Side-chain swaps in a nanobody against a DUF3791 protein

The target is a DUF3791 domain-containing protein from Bacteroidales.

Target sequence: MSEDGKMAMQANKSANVIKAICELYGVSLQEAVDAYYQSDTSELIEDGVADLQCRSDKYLATIIWEEHNEGKRIY

Starting nanobody, numbered sequentially along the chain: QVQLVESGGGLVQAGGSLRLSCAASGAISSLLRITWFRQAPGKEREFVAAVNLYSGSTTYLPSVKGRFTISRDNAKNTVYLQMSSLKPEDTAVYYCGGRPILAPPGSGLYSYWGQGTQVTVSS

Predicted starting complex, target first:
């Protein structure tokens, strides 16, 4: 895959995961963008760690949203 | 499989210091994050500090920021919590939790837990 094709797939992936956060949790675009880019998970997606970029948008959105709310979750 | 074992807890006077250790063994490369939590009697388990094992980034509960430092020793597969300026409200059982890179959805992110170590801060 060309370097330009790889960058386009990454841009599409991040947008689709952010969209999935909005859809699943009913939050604003700004809130979803913040959750995505502040997450540890998004770094791993973009670097292809453990093939995370190949997981579904819905799965990744769920993990990122759980991470975003980590301090509020009962363990 | 990952195993986590906490140590270093004890009794200390207010204003004192302790260093907790979280020794990790097993499939450690599968972890993204090691996090310290604490739970006082009758209270919910509370996030304290985390270290991202990929980037090295750290995050702290605001009430402990500046007093507690999370760090790691990669050679020993151990994460430390250096606690300083301890207060009676820091009294709790401290747990380390391990977050896998591939966490099950809805799991709360942490699949591995240690047994806990008691920290008691007397006035």
């Amino acid at each position: 895959m060309s370097e330009d094709g790889k960058m386009a797939m990454q841009a599409n992936k991040s947008a689709n995961v952010i969209k999935a956060i909005c859809e699943l949790y009913g939050v604003s675009l700004q809130e979803a963008v913040d959750a995505y880019y502040q997450s540890d998970t998004s770094e791993l997606i973009e670097d292809g760690v453990a093939d995370l970029q190949c997981r579904s948008d819905k799965y990744l959105a769920t993990i990122i949203w759980e991470e975003h709310n980590e301090g509020k979750r009962i363990y | 499989q990952v195993q986590l074992v906490e140590s270093g807890g004890g009794l200390v006077q207010a204003g004192g210091s302790l260093r907790l250790s979280c020794a990790a063994s097993g499939a450690i490369s599968s972890l993204l994050r090691i996090t310290w939590f604490r739970q006082a009697p009758g209270k919910e388990r509370e996030f304290v500090a985390a270290v991202n094992l990929y980037s090295g980034s750290t995050t702290y509960l605001p009430s402990v920021k500046g007093r507690f430092t999370i760090s790691r020793d990669n050679a020993k597969n151990t994460v430390y919590l250096q606690m300083s300026s301890l207060k009676p409200e820091d009294t709790a059982v401290y747990y380390c939790g391990g977050r896998p890179i591939l966490a099950p959805p809805g799991s709360g992110l942490y699949s591995y837990w240690g047994q806990g170590t008691q920290v008691t801060v007397s006035s």

All structures and binding changes described here are computed predictions, not measurements.

1. Q: Binder Gly106, in CDR3, hydrogen-bonds through its backbone to target Glu66. What does G106N do? A: The swap is predicted to be beneficial, and this candidate becomes the parent, the design on which further swaps are made. Asn106 keeps the backbone bond, while binder Leu32 loses contact with target Asp40. No new contact explains the gain; asparagine may suit the bend in the loop while being less floppy than glycine.

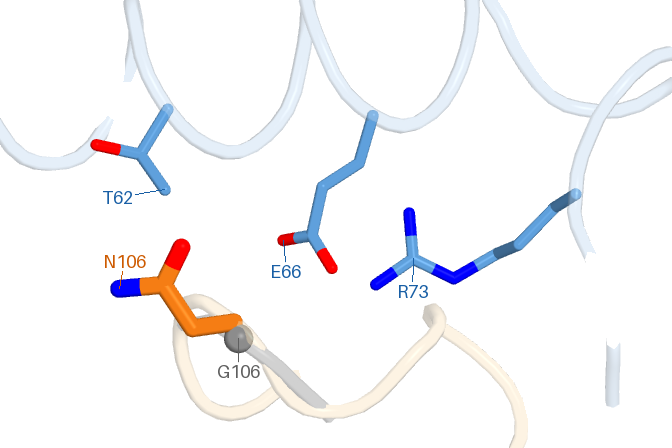
G106N with target Thr62, Glu66 and Arg73, showing the old residue in gray, the new one in orange and the target's residues in blue. These views use one predicted model apiece and draw its polar contacts as dashes; some don't hold up in repeat predictions, and the text doesn't count them.

2. Q: Binder Thr35, in CDR1, only grazes target Glu70. How does T35E fare? A: It is predicted to be strongly deleterious, so Thr35 stays. The complex cannot be modelled with confidence, leaving the new contacts unknown. A longer side chain may not fit here, and a negative charge near Glu70 could add to the cost.

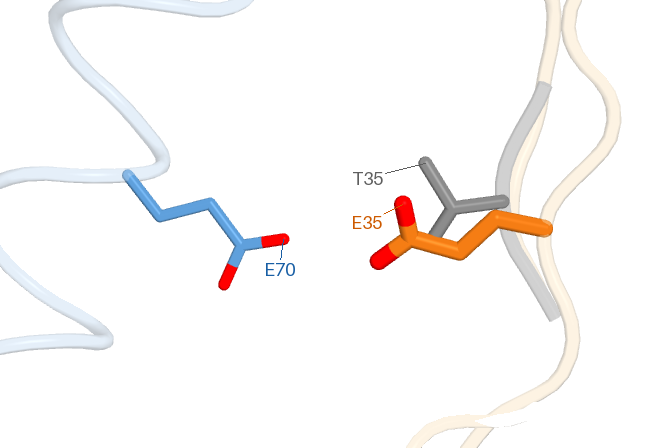
T35E beside target Glu70.

3. Q: In CDR2, binder Ser55 makes marginal contact with target Glu43. What follows from S55N? A: The candidate is superior by the score and becomes the parent. Asn55 forms a hydrogen bond to Glu43, probably because its amide reaches a carboxylate that the shorter serine could hardly engage.

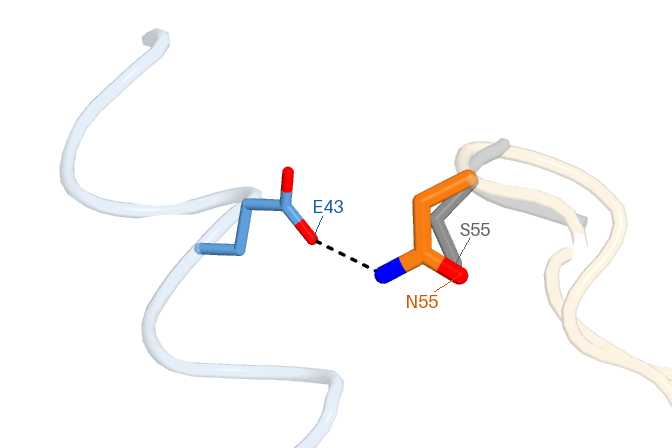
S55N beside target Glu43.

4. Q: Binder Leu32, in CDR1, rests against target Leu44. What is the effect of L32F? A: It is predicted to be very damaging, and the parent stands. Phe32 touches target Asp40 as well as Leu44. Elsewhere, binder Phe47 gains contact with target Gly71, and binder Ile101 parts from Leu44. The ring may crowd this patch or shield the Asp40 charge from water, so added contact need not mean a better fit.

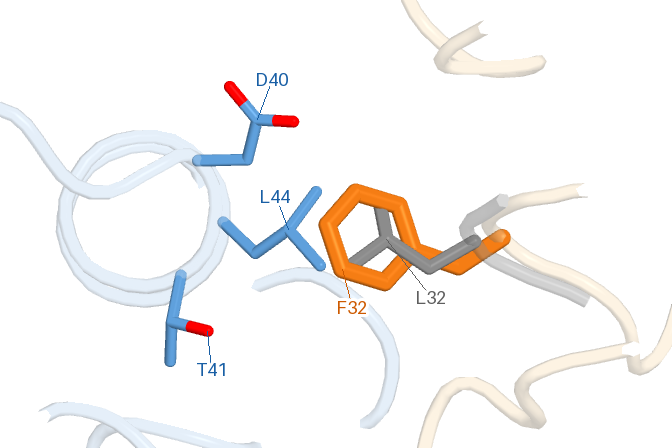
L32F with target Asp40, Thr41 and Leu44.

5. Q: Binder Leu102, in CDR3, lies against target Leu52 and Arg55. What does L102I change? A: The swap is predicted to be neutral and is not carried forward. Ile102 keeps the Arg55 contact but gives up Leu52. A hydrophobic side chain of the same size seems to serve about as well despite its different branching.

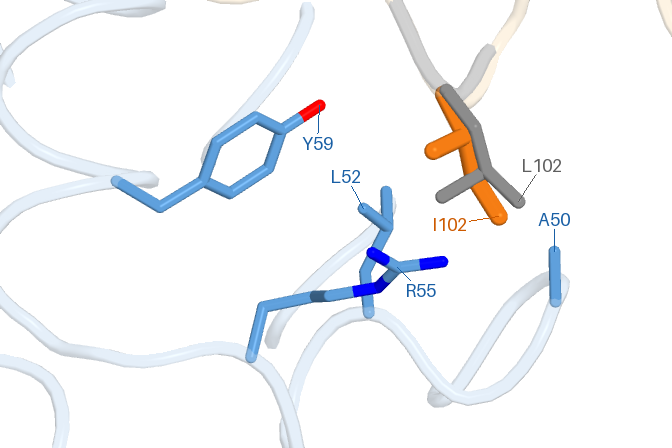
L102I with target Ala50, Leu52, Arg55 and Tyr59.

6. Q: Binder Tyr54, in CDR2, spreads across target Glu43, Leu44, Asp47 and Val49 and hydrogen-bonds to Asp47. How does Y54M compare? A: It is inferior by the score, so tyrosine remains. Met54 touches only Val49. Binder Ile101 also loses target Leu44 and Leu52, though binder Trp113 gains target Tyr75. Methionine has neither a broad ring nor a hydroxyl, which probably makes it a poorer match for a patch that is part hydrophobic and part acidic.

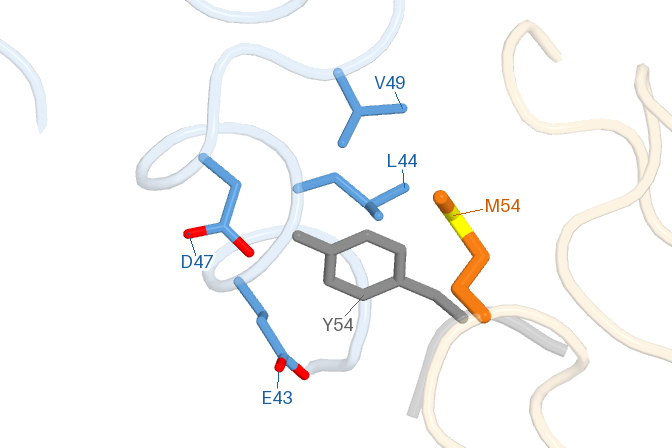
Y54M with target Glu43, Leu44, Asp47 and Val49.

7. Q: The backbone of binder Ser107, in CDR3, hydrogen-bonds to target Glu66. What happens with S107A? A: The swap is predicted to be tolerated, with no clear gain, and the parent is kept. Ala107 makes the same backbone bond, suggesting that the serine hydroxyl contributes little.

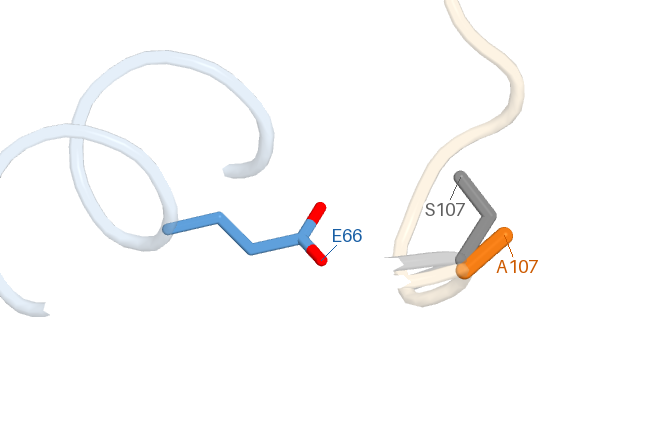
S107A beside target Glu66.

8. Q: Binder Thr35 still sits just within reach of target Glu70. What does T35H do? A: This candidate is far inferior by the score and is dropped. His35 also only brushes Glu70, while Phe47 in the binder's framework loses its contact with that residue. Since histidine and glutamate both fare badly, limited room is a likelier shared cause than charge.

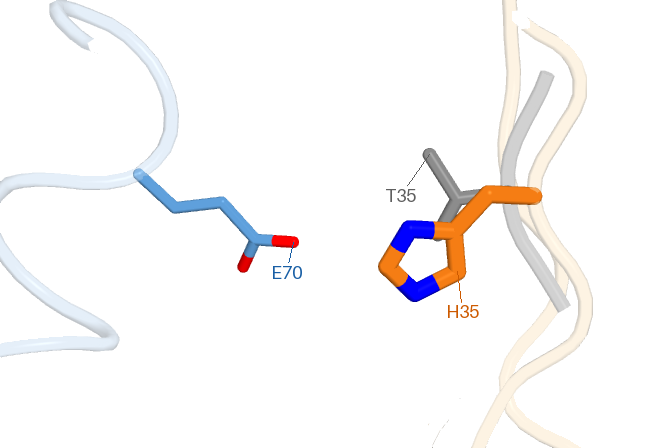
T35H beside target Glu70.

9. Q: Binder Leu109, in CDR3, nestles against Ile63, Glu66 and Glu67 on a target helix. How does L109W fare? A: It is predicted to be highly deleterious, and leucine stays. Trp109 lies against target Glu70, Arg73 and Tyr75 instead. Binder Arg99 loses its hydrogen bond to target Thr41 and its salt bridge to Glu67, and binder Pro105 leaves target Thr62. The indole appears too large for leucine's place and unsettles the surrounding loop.

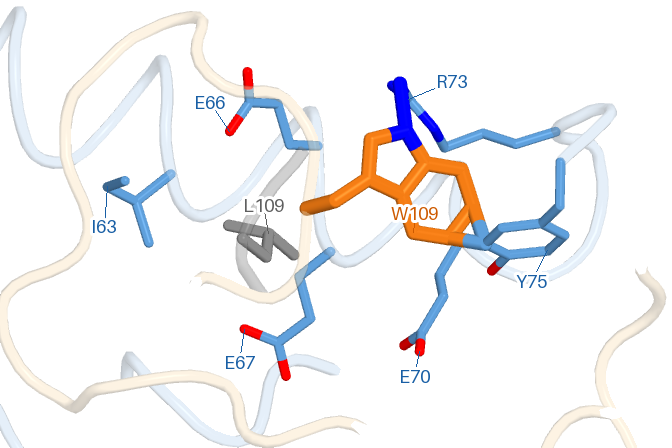
L109W with target Ile63, Glu66, Glu67, Glu70, Arg73 and Tyr75.

10. Q: Binder Asn52, in CDR2, touches and hydrogen-bonds to target Asp40. What comes of N52Y? A: By the score it is much inferior to the parent, which is retained. Tyr52 keeps both interactions with Asp40, but binder Tyr54 loses its packing against target Glu43 and Asp47, and binder Phe47 loses target Glu70. The bulky ring probably preserves its own bond at the expense of other residues.

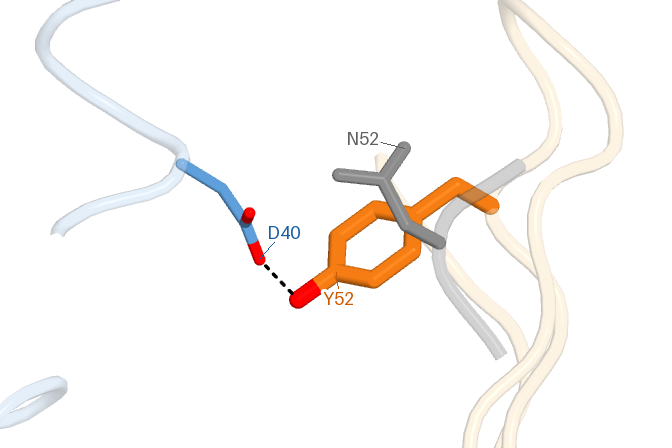
N52Y beside target Asp40.

11. Q: Binder Gly108, in CDR3, makes a backbone hydrogen bond to target Glu66. What is the effect of G108S? A: The swap is predicted to be damaging and is set aside. Ser108 touches target Tyr75, but the backbone bonds from binder positions 106, 107 and 108 to Glu66 all disappear, as does binder Pro105's contact with target Thr62. Glycine likely permits a loop shape that presents this stretch of backbone to the carboxylate.

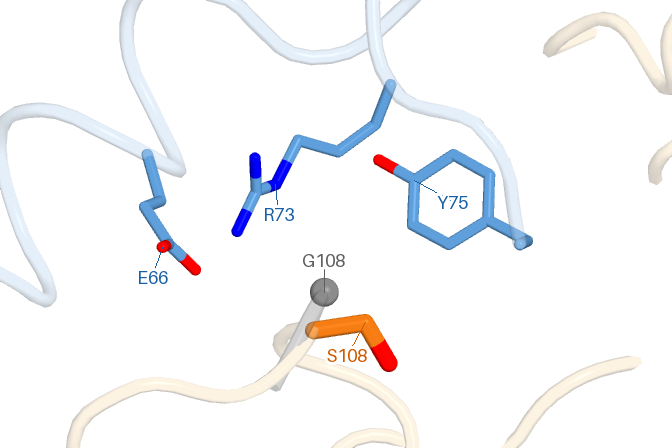
G108S with target Glu66, Arg73 and Tyr75.

12. Q: Binder Ala103, in CDR3, hydrogen-bonds through its backbone to target Tyr59. How does A103D compare? A: It is predicted to be severely damaging, so the parent is unchanged. Asp103 keeps that bond and adds a salt bridge to target Arg55, and binder Pro104 meets target Ile63. However, binder Ile101, Leu102 and Pro105 lose target Leu52, Arg55 and Tyr59, respectively. The new charge pair apparently cannot repay the disturbed packing.

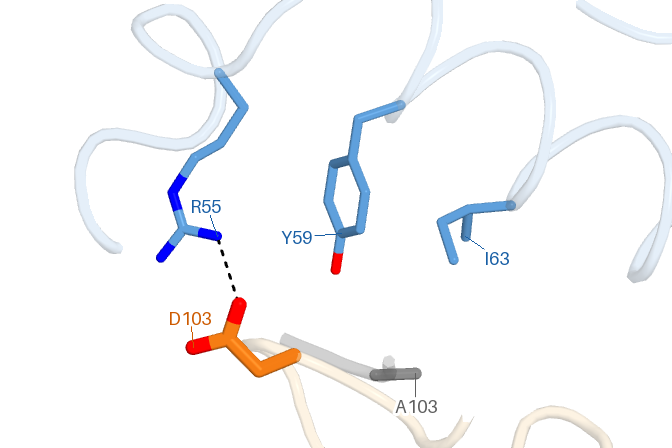
A103D with target Arg55, Tyr59 and Ile63.

13. Q: With binder Ala103 still bonded to target Tyr59, what does A103R do? A: The candidate is inferior by the score and is not kept. Arg103 retains the backbone bond, lies against target Ile63, hydrogen-bonds to its backbone and forms a salt bridge with target Glu66. Binder Arg99 gains salt bridges to target Asp40 and Glu70, and binder Leu109 reaches Glu70. Against this, binder Phe47, Arg99 and Ser107 lose their links to target Glu70, Thr41 and Glu66, respectively. With either charge unfavorable, position 103 probably needs a small, neutral side chain.

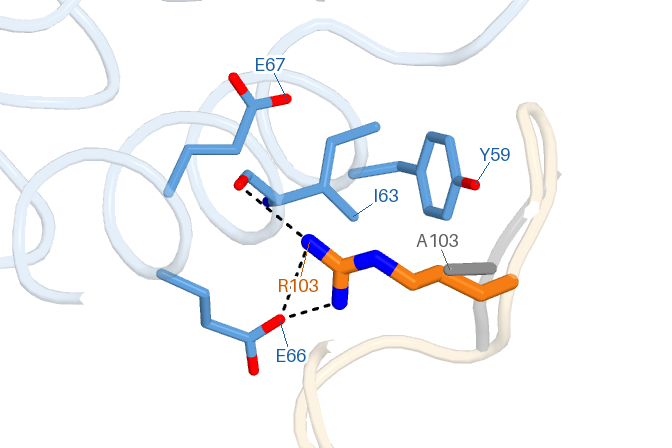
A103R with target Tyr59, Ile63, Glu66 and Glu67.

14. Q: Binder Arg33, in CDR1, forms salt bridges with target Asp40 and Glu70. What follows from R33H? A: The swap is predicted to be advantageous and gives the new parent. His33 hydrogen-bonds to Asp40, the salt bridges are gone, and binder Ile101 loses target Leu44. These contacts do not account for the gain. Perhaps the compact histidine costs less to bury and hold still than a long, charged arginine.

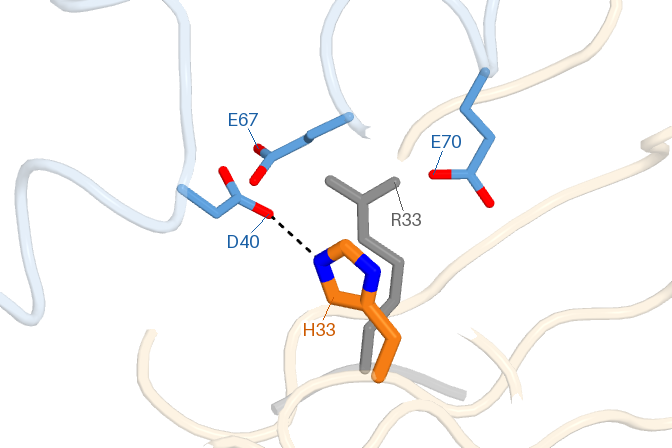
R33H with target Asp40, Glu67 and Glu70.

15. Q: In this parent, binder Leu102 touches target Ala50, Leu52 and Arg55. How does L102I fare here? A: The candidate is about level with the parent by the score, and leucine stays. Ile102 holds Ala50 and Arg55 but again loses Leu52, suggesting that this particular contact is dispensable.

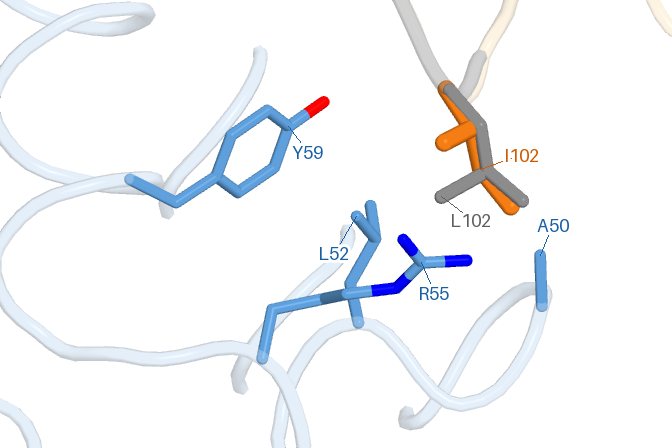
L102I among target Ala50, Leu52, Arg55 and Tyr59.

16. Q: Binder Asn106 has a backbone hydrogen bond to target Glu66. What happens with N106T? A: It is predicted to be deleterious, so asparagine remains. Thr106 makes no lasting contact with the target. Binder Ser107 and Gly108 also lose their bonds to Glu66, and binder Pro105 leaves target Thr62. Glycine and asparagine both adopt turn conformations that are difficult for beta-branched threonine, which may explain why they preserve this arrangement.

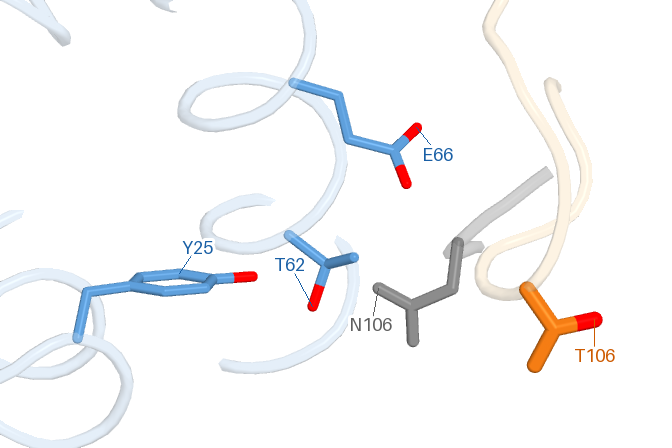
N106T with target Tyr25, Thr62 and Glu66.

The best design carries R33H+S55N+G106N. It is far superior to the starting nanobody by the score, and its interface is modelled with confidence.

Final sequence: QVQLVESGGGLVQAGGSLRLSCAASGAISSLLHITWFRQAPGKEREFVAAVNLYNGSTTYLPSVKGRFTISRDNAKNTVYLQMSSLKPEDTAVYYCGGRPILAPPNSGLYSYWGQGTQVTVSS

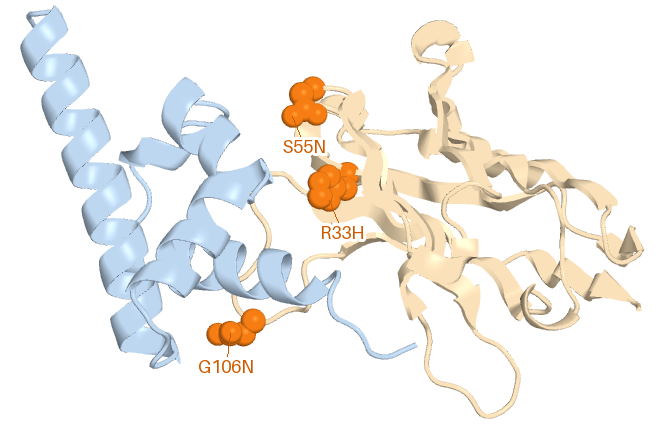
The final complex, with the target in pale blue, the binder in pale orange and the side chains changed by R33H+S55N+G106N as orange spheres.

Against this target, the predictions favor a binder that meets acidic helical surfaces with well-placed hydrogen bonds. Binder His33 and Asn52 engage target Asp40, and binder Asn55 reaches target Glu43. Binder Tyr54 offers a hydroxyl to target Asp47 and a ring to target Leu44 and Val49.

In CDR3, they favor a loop whose backbone at 106 to 108 binds target Glu66, with asparagine at 106, serine or alanine at 107 and glycine at 108. Alanine suits 103, leucine or isoleucine suits 102, and leucine at 109 fits against target Ile63. Binder Phe47, Arg99, Ile101, Pro105 and Tyr110 also form part of the interface, although no swap tests them.

The predictions argue against extra bulk at binder positions 32, 35, 52, 103 and 109, against replacing Tyr54 with methionine, and against swaps that pull the loop off target Glu66. A new salt bridge or a larger ring is a poor trade when it displaces the contacts around it.